Student: The target is thioredoxin from Roseobacteraceae: MVDYIDDTDFDAKVLKSDTINVVLFRATWAGSSNFAYLDLERAEKSFPQTAKAFYLDMDYSVKVPQTYSVNIYPTFLVFQNGKEVFRYPSWPAPIDILGWISDLKD

The starting antibody Fv, numbered sequentially along each chain, is: VH: QVQLQQPGAELVKPGASVKLSCKASGYDFIDYYSHWVKQRPGRGLEWIGRINPRYDITKYNEKFKSKATLTVDKPSSTAYMQLSSLTSEDSAVYYCARAEVATRSSIDYWGQGTTLTVSS VL: QAVVTQESALTTSPGETVTLTCRSSTGAVTDGYYVNWVQEKPDHLFTGLIGGGNKRYPGVPARFSGSLIGDKAALTITGAQTEDEAIYFCALREDSLLVFGGGTKLTVL

This is the structural model for those sequences.
Amino acid sequence: MVDYIDDTDFDAKVLKSDTINVVLFRATWAGSSNFAYLDLERAEKSFPQTAKAFYLDMDYSVKVPQTYSVNIYPTFLVFQNGKEVFRYPSWPAPIDILGWISDLKD
Amino acid sequence: QVQLQQPGAELVKPGASVKLSCKASGYDFIDYYSHWVKQRPGRGLEWIGRINPRYDITKYNEKFKSKATLTVDKPSSTAYMQLSSLTSEDSAVYYCARAEVATRSSIDYWGQGTTLTVSS
Amino acid sequence: QAVVTQESALTTSPGETVTLTCRSSTGAVTDGYYVNWVQEKPDHLFTGLIGGGNKRYPGVPARFSGSLIGDKAALTITGAQTEDEAIYFCALREDSLLVFGGGTKLTVL
Repeated sequence: MVDYIDDTDFDAKVLKSDTINVVLFRATWAGSSNFAYLDLERAEKSFPQTAKAFYLDMDYSVKVPQTYSVNIYPTFLVFQNGKEVFRYPSWPAPIDILGWISDLKD
Repeated sequence: QVQLQQPGAELVKPGASVKLSCKASGYDFIDYYSHWVKQRPGRGLEWIGRINPRYDITKYNEKFKSKATLTVDKPSSTAYMQLSSLTSEDSAVYYCARAEVATRSSIDYWGQGTTLTVSS
Repeated sequence: QAVVTQESALTTSPGETVTLTCRSSTGAVTDGYYVNWVQEKPDHLFTGLIGGGNKRYPGVPARFSGSLIGDKAALTITGAQTEDEAIYFCALREDSLLVFGGGTKLTVL
């Protein structure tokens, strides 16, 4: 399940988590953001137990996008051990969400 | 124009360390892995590891974890590989190469390699 | 640890179609996205050919194509040319590691 997050719970759910956290920054009115969400939802069905999926709506959350310099949507960021470890700031280029997670495993 | 510039040769003594450089130009350095590959005559290619320069995140072939250390200098768009405790088994040609991080595509551009000779 | 096996040498002629193969010791190659093909020409000139699921990199001639054949990855050169004489390496992703094959020396006579 791709969990909704915003400025109020990002720290607890993403930064203070011990999982690899894939976060989609989207705007629900943008078609490309909707296709990116569907890609994330499909990939999440195959996530290892050490990974989680989230989405954030850039229309309702300003602080997190600003902190991480997310200026375009859709953008994927991946977090591990409280730090950004990967970004994919464009769509519809070929994406491999499961591959991003695999590259970050020890 | 994508270029990966490596010194042509290094001569070092057994037991020493060496730091091999790979200066990138013609692309956004922080968007591409820098891979390092070893080639010895008759032994093909061995992947040493890669570094994601945006985050300084490395992945190593287990065979090389105690031998190689990968770093980057982002301002100069330069990747480095340090090889420690050199022996004759480390004499080889060492390549840097790039691969786009986001697409996880294969290596598309290679440096011309640095020939390392470990000789007493 | 995985071993990636390629033909040691193949000979072809200009205009012929030739296929190079790449096999993993850990099982069938089932996902072409993780198959990489690299060409080595004299003076250590390495050029990426194909990666990310049969995708040719910019500047790579259309005569090069990647595929899966049976349990192996394959590189096919349709209408080989004399400048295609080179060593060809495959690389497979195994558990987020990159493993190179031993290389195939292609001779074009």

All structures and changes in binding here are predicted, not measured.

Would the H:R104S candidate bind less well than the starting design?

Tutor: No, it is predicted to bind far better, and becomes the incumbent. In CDR-H3, H:Arg104 lay against the target's Gly99 and Trp100 and formed salt bridges with its Asp96 and Asp103; serine only grazes Asp103. But L:Arg93 now pairs with Asp96, the H:Val101 backbone hydrogen-bonds to Trp100, and L:Tyr34 moves its hydrogen bond from Asp96 to the target's Ile95 backbone. Perhaps the long arginine kept its neighbours from settling.

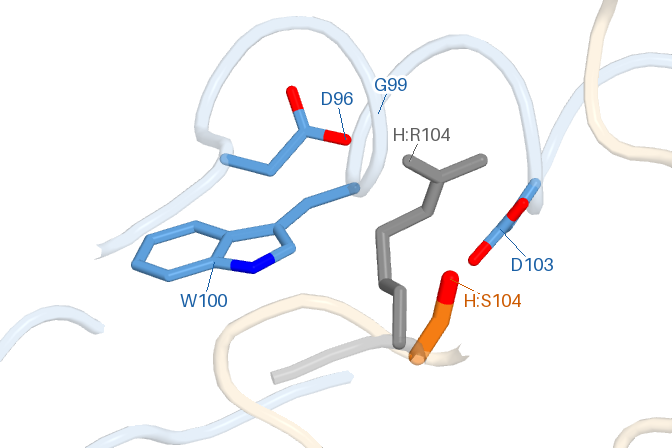
H:R104S beside Asp96, Gly99, Trp100 and Asp103, with old side chains gray, new ones orange and target residues (unprefixed throughout) blue. Dashes in these pictures mark polar contacts in a single prediction; the text counts only contacts that most of the models share.

Student: Can L:Y34P with L:K55W be regarded as beneficial?

Tutor: No, the pair is predicted to be detrimental. Tryptophan in CDR-L2 gains packing on Pro94, but proline in CDR-L1 gives up the tyrosine's hydrogen bond to Ile95 and its contact with Asp96. That loss plausibly outweighs the gain.

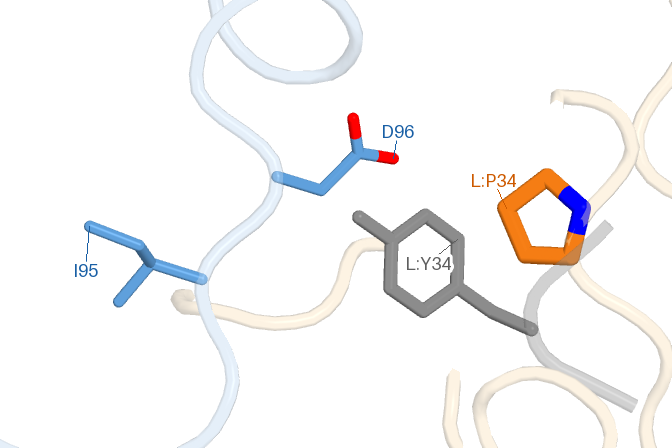
L:Y34P with Ile95 and Asp96.

Student: Does H:Y55V with L:G52V favour or disfavour binding?

Tutor: It strongly disfavours predicted binding. H:Tyr55, in CDR-H2, lies along the target strand from Glu84 to Phe86, hydrogen-bonding to Glu84 and the Arg87 backbone. Valine, short and nonpolar, merely brushes Val85. L:Val52 packs against Pro94, apparently too little compensation.

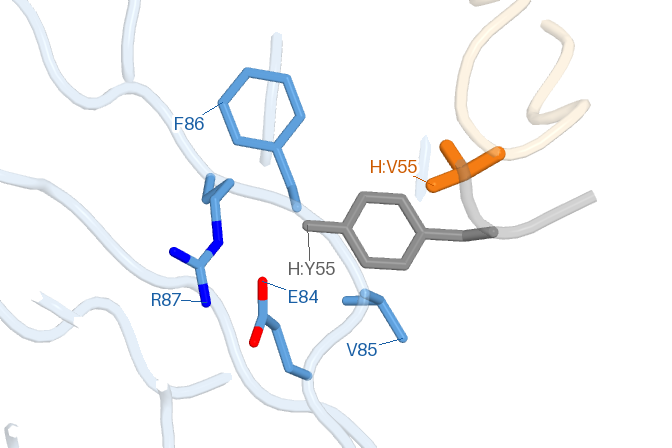
H:Y55V with Glu84 through Arg87.

Student: Does H:T103Q bind more tightly or more loosely than the incumbent?

Tutor: More loosely, as modelled. This CDR-H3 threonine rested on Pro94, whereas glutamine hardly reaches Asp96, and the light chain loses hydrogen bonds to Ile95 and Ser102. A long polar side chain seems ill suited to this target loop.

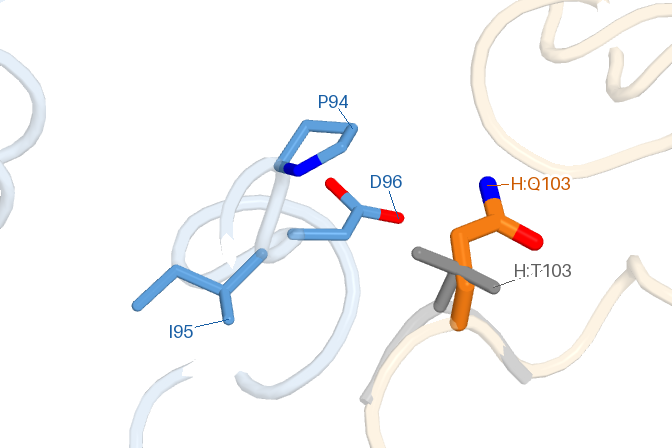
H:T103Q with Pro94, Ile95 and Asp96.

Student: Would H:Y55E with L:Y34F bind less well?

Tutor: Yes, far less well by prediction. No reliable binding arrangement emerges, so the new contacts are unknown. Glutamate might be repelled by Glu84, and phenylalanine lacks the hydroxyl to bond with Ile95, but both explanations are guesses.

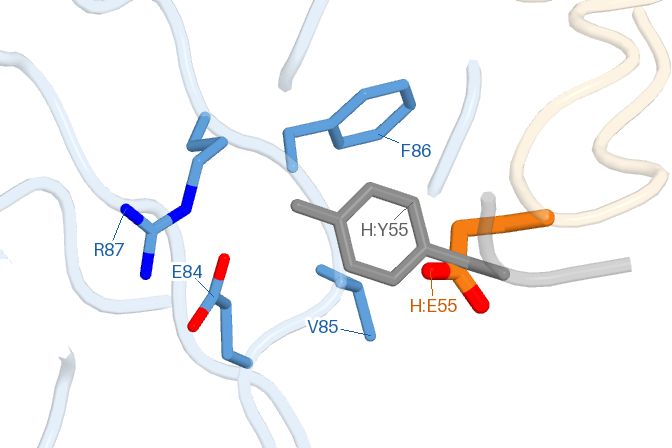
H:Y55E with Glu84 through Arg87.

Student: Is H:V101L with L:K55N beneficial?

Tutor: Yes, the predictions say so, and both swaps carry forward. Leucine in CDR-H3 keeps valine's packing on Phe86 and backbone bond to Trp100, while asparagine just touches Pro94. H:Lys59 gains contacts with Ser102 and Asp103 as the light chain loses bonds to Ser102. Leucine may fill the aromatic surface better, but neither swap can be credited alone.

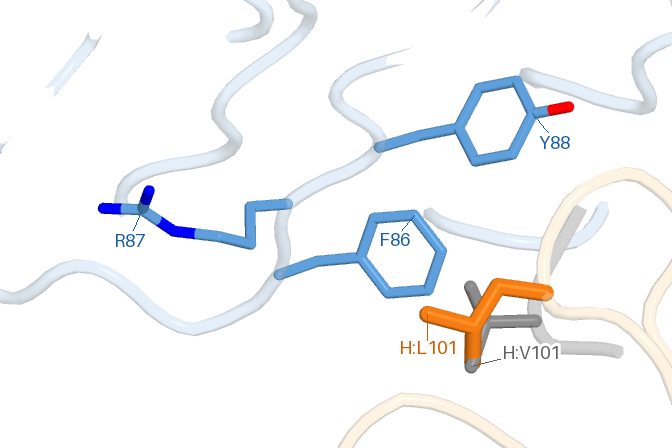
H:V101L with Phe86, Arg87 and Tyr88.

Student: How does H:T103I with H:S104P affect binding?

Tutor: It favours predicted binding, giving a new incumbent. Threonine was by now barely touching the target, and serine had no stable contact. Isoleucine packs across Pro94, Ile95 and Asp96, and proline against Asp96, Gly99 and Trp100. Together they seem to supply a snug nonpolar surface where the target's loop meets its helix; proline may also stiffen CDR-H3.

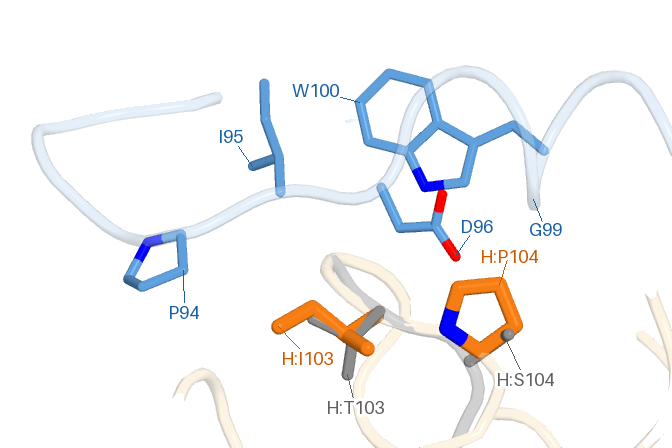
H:T103I and H:S104P with Pro94, Ile95, Asp96, Gly99 and Trp100.

Student: Is binding tighter or looser with H:P104A and L:Y34R?

Tutor: Much looser, in the prediction. Alanine loses proline's packing at the helix, and arginine holds neither Ile95 nor Asp96 as tyrosine did. A positive charge near an aspartate does not guarantee a salt bridge.

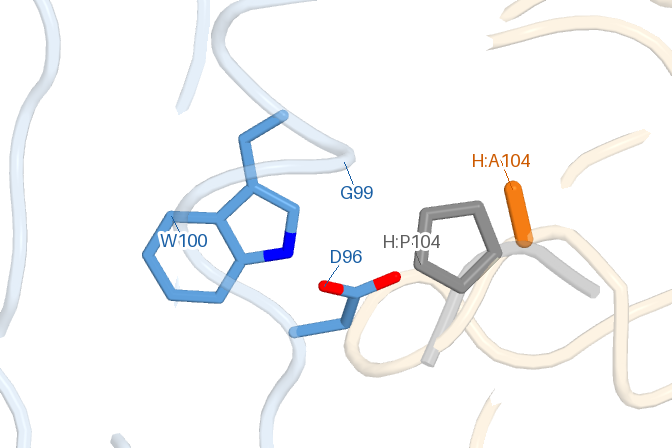
H:P104A with Asp96, Gly99 and Trp100.

Student: Would H:Y55H with L:Y34L bind less well than the incumbent?

Tutor: Yes, that is the prediction. Histidine preserves the strand packing and the Glu84 hydrogen bond but misses the Arg87 backbone, perhaps because it is shorter. Leucine makes no lasting contact with the Ile95 loop. Either loss could matter.

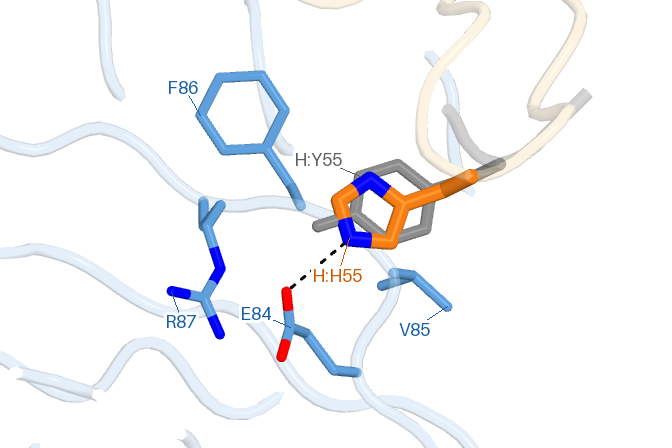
H:Y55H with Glu84 through Arg87.

Student: Can L:R93L be considered beneficial?

Tutor: No, it is computed to be detrimental. This CDR-L3 arginine formed a salt bridge with Asp96, which leucine only skims, and L:Tyr34 shifts its hydrogen bond from Ile95 to Asp96. With just one swap, this is good evidence that the charge pair matters.

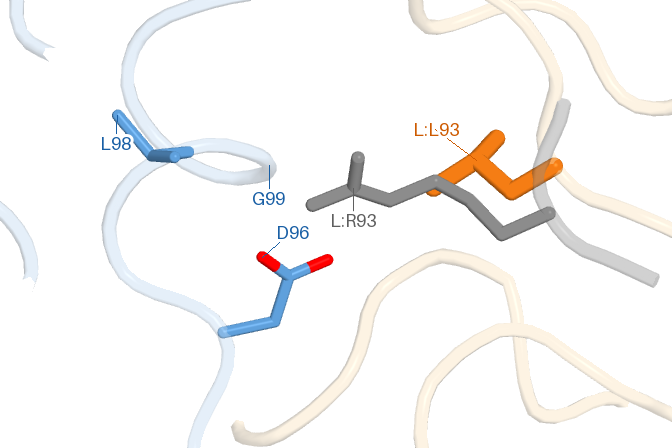
L:R93L with Asp96, Leu98 and Gly99.

Student: Does H:L101Y with L:S96G favour binding or disfavour it?

Tutor: Neither, by prediction, so the incumbent stays. Tyrosine packs on Phe86 and Tyr88 as leucine does, and the backbone bond to Trp100 survives. Glycine, like serine, scarcely meets Ser102. Both positions appear to have some latitude.

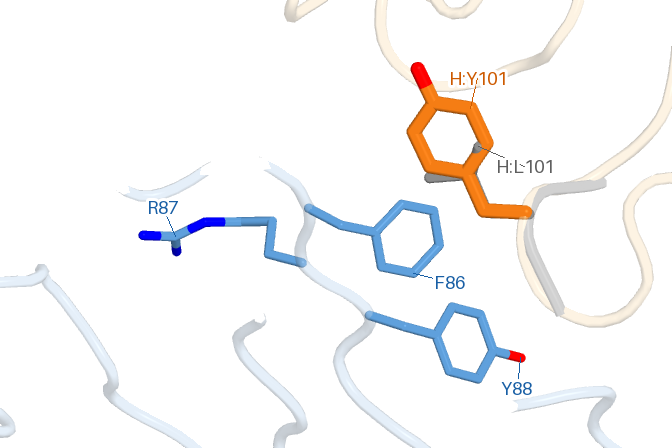
H:L101Y with Phe86, Arg87 and Tyr88.

Student: Tighter or looser with L:Y34P and L:R93E?

Tutor: Far looser, as modelled. Proline again lets go of Ile95 and Asp96. Glutamate removes the Asp96 salt bridge and puts a negative charge near Asp103, probably adding repulsion to the lost attraction.

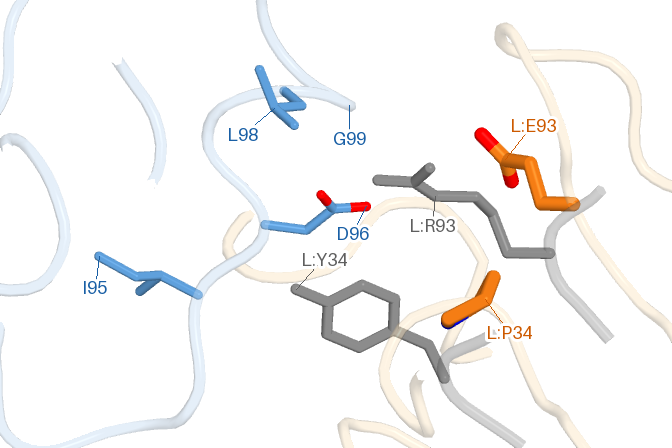
L:R93E and L:Y34P with Ile95, Asp96, Leu98 and Gly99.

Student: Would H:I57M with L:N55Y bind less well?

Tutor: Yes, it is expected to bind far less well. H:Ile57, in CDR-H2, spans the target's Val85, Asp103 and Leu104; methionine loses Asp103. Tyrosine loses asparagine's light touch on Pro94. These modest changes do not explain so large a drop.

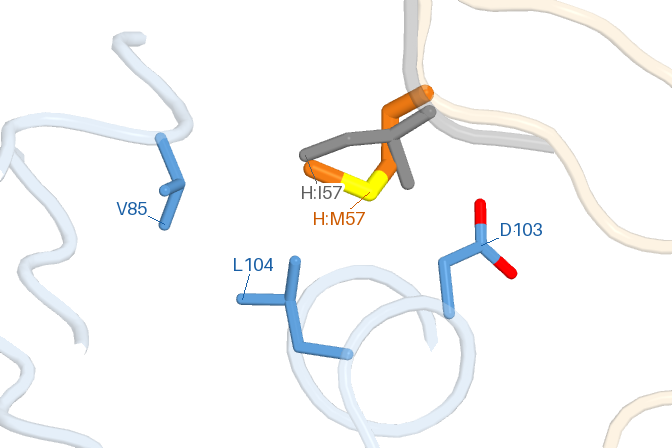
H:I57M with Val85, Asp103 and Leu104.

Student: Is H:Y33F with H:I57F a beneficial pair?

Tutor: No, it is detrimental in the predictions. H:Phe33, in CDR-H1, packs on Phe86, where tyrosine only brushed Phe86, Trp100 and Asp103. H:Phe57, like methionine, keeps Val85 and Leu104 but misses Asp103. Isoleucine's branched shape may fit best, though neither replacement comes alone.

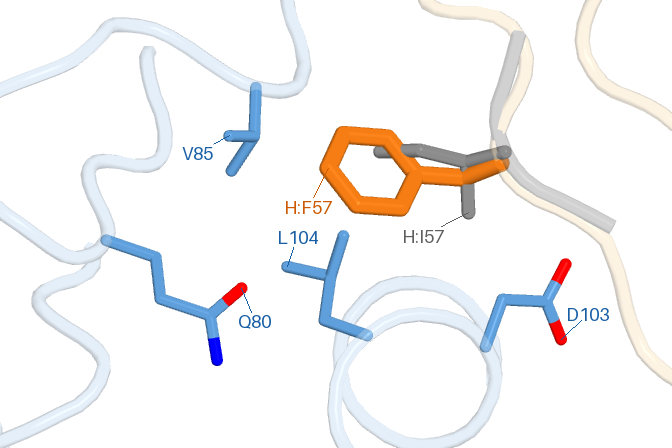
H:I57F with Gln80, Val85, Asp103 and Leu104.

Student: What does H:Y55W with H:L101I do to binding?

Tutor: It disfavours predicted binding. Isoleucine retains leucine's contacts. Tryptophan covers the strand and bonds to the Glu84 backbone, but the hydrogen bond to the Arg87 backbone disappears. That suggests tyrosine's hydroxyl offers something a larger ring cannot.

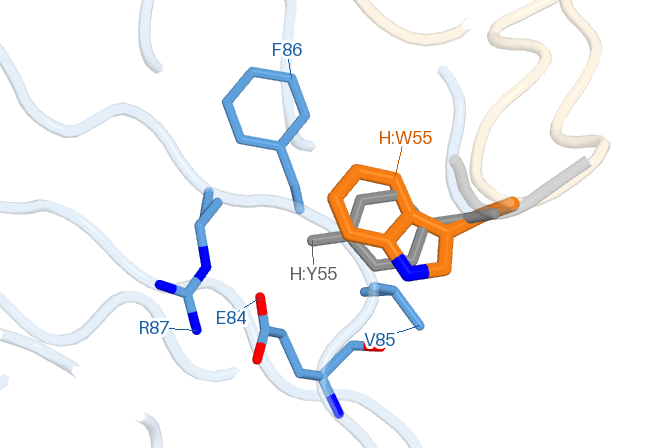
H:Y55W with Glu84 through Arg87.

Student: Does H:N52T with H:Y55K bind more tightly or more loosely?

Tutor: Much more loosely, according to the prediction. Threonine in CDR-H2 trades a faint contact with Phe86 for one with Asp103. Lysine packs only on Val85 and forms no salt bridge with Glu84, so losing tyrosine's ring and hydrogen bonds is the likelier cause.

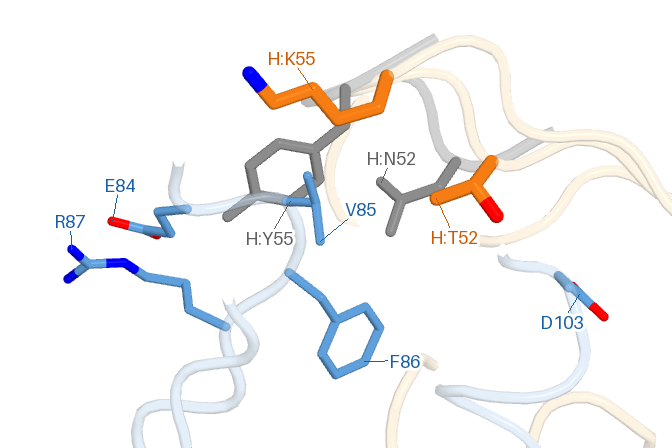
H:Y55K and H:N52T with Glu84 through Arg87, and Asp103.

Student: Would L:S96R bind less well than the incumbent?

Tutor: No, it is predicted to bind about as well, and is not kept. Arginine packs against Ser102, which serine barely reached, but finds no charged partner. This CDR-L3 position seems peripheral.

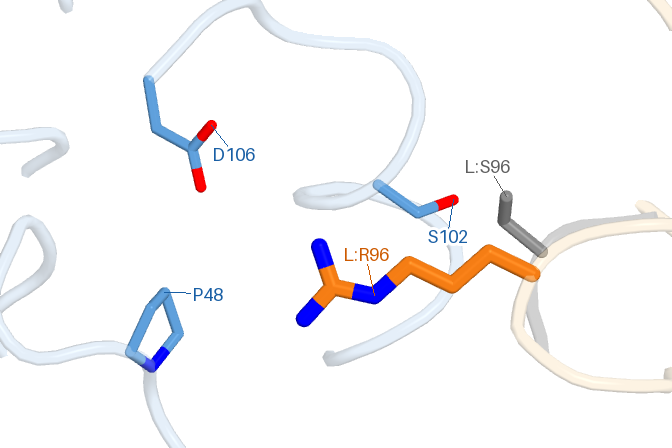
L:S96R with Pro48, Ser102 and Asp106.

Student: Can H:R50L with H:T58V be regarded as beneficial?

Tutor: No, it is modelled as detrimental. In CDR-H2, leucine still touches Asp103 but cannot replace arginine's salt bridge, while valine, like threonine, makes only glancing contact. H:Ile57 also loses Asp103, and H:Lys59 its bond to Ser102. Leaving the aspartate without its partner is the probable cost.

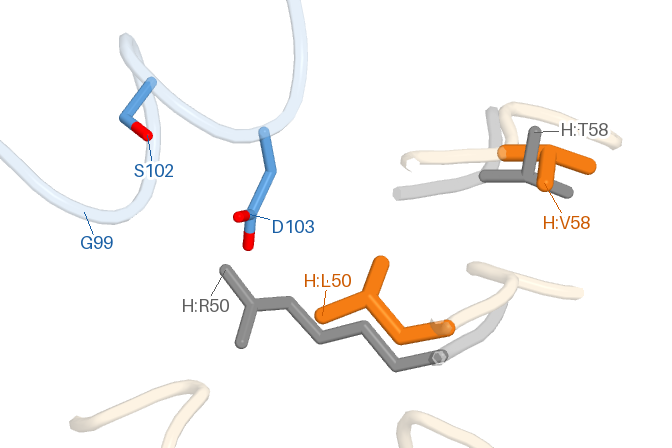
H:R50L and H:T58V with Gly99, Ser102 and Asp103.

Student: Which design is best overall?

Tutor: The incumbent, which differs from the start by H:V101L, H:T103I, H:R104P and L:K55N. It has a confidently modelled interface and is predicted to bind far better than the starting design.

Its sequence is: VH: QVQLQQPGAELVKPGASVKLSCKASGYDFIDYYSHWVKQRPGRGLEWIGRINPRYDITKYNEKFKSKATLTVDKPSSTAYMQLSSLTSEDSAVYYCARAELAIPSSIDYWGQGTTLTVSS VL: QAVVTQESALTTSPGETVTLTCRSSTGAVTDGYYVNWVQEKPDHLFTGLIGGGNNRYPGVPARFSGSLIGDKAALTITGAQTEDEAIYFCALREDSLLVFGGGTKLTVL

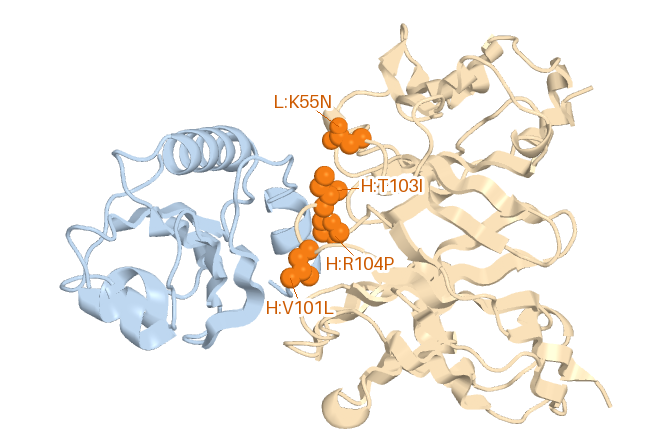
The final complex, target pale blue and binder pale orange, with side chains that differ from the start as orange spheres.

Student: What does this target want from a binder?

Tutor: The predictions favour a tyrosine at H:55 along the Glu84 to Arg87 strand, and another at L:34 bonding to the Ile95 backbone. They favour arginines at H:50 and L:93, paired with Asp103 and Asp96. Between these they favour close nonpolar packing: leucine or tyrosine at H:101 on Phe86 and Tyr88, isoleucine at H:103 on the Pro94 loop, proline at H:104 against the helix, and isoleucine at H:57 on Val85 and Leu104. L:96 is tolerant.

They argue against replacing the two tyrosines, placing acidic side chains near the target's acidic residues, and putting glutamine at H:103 or arginine at H:104, despite its salt bridges. Since most swaps come in pairs, the evidence is firmest for the single swaps at H:103, H:104, L:93 and L:96.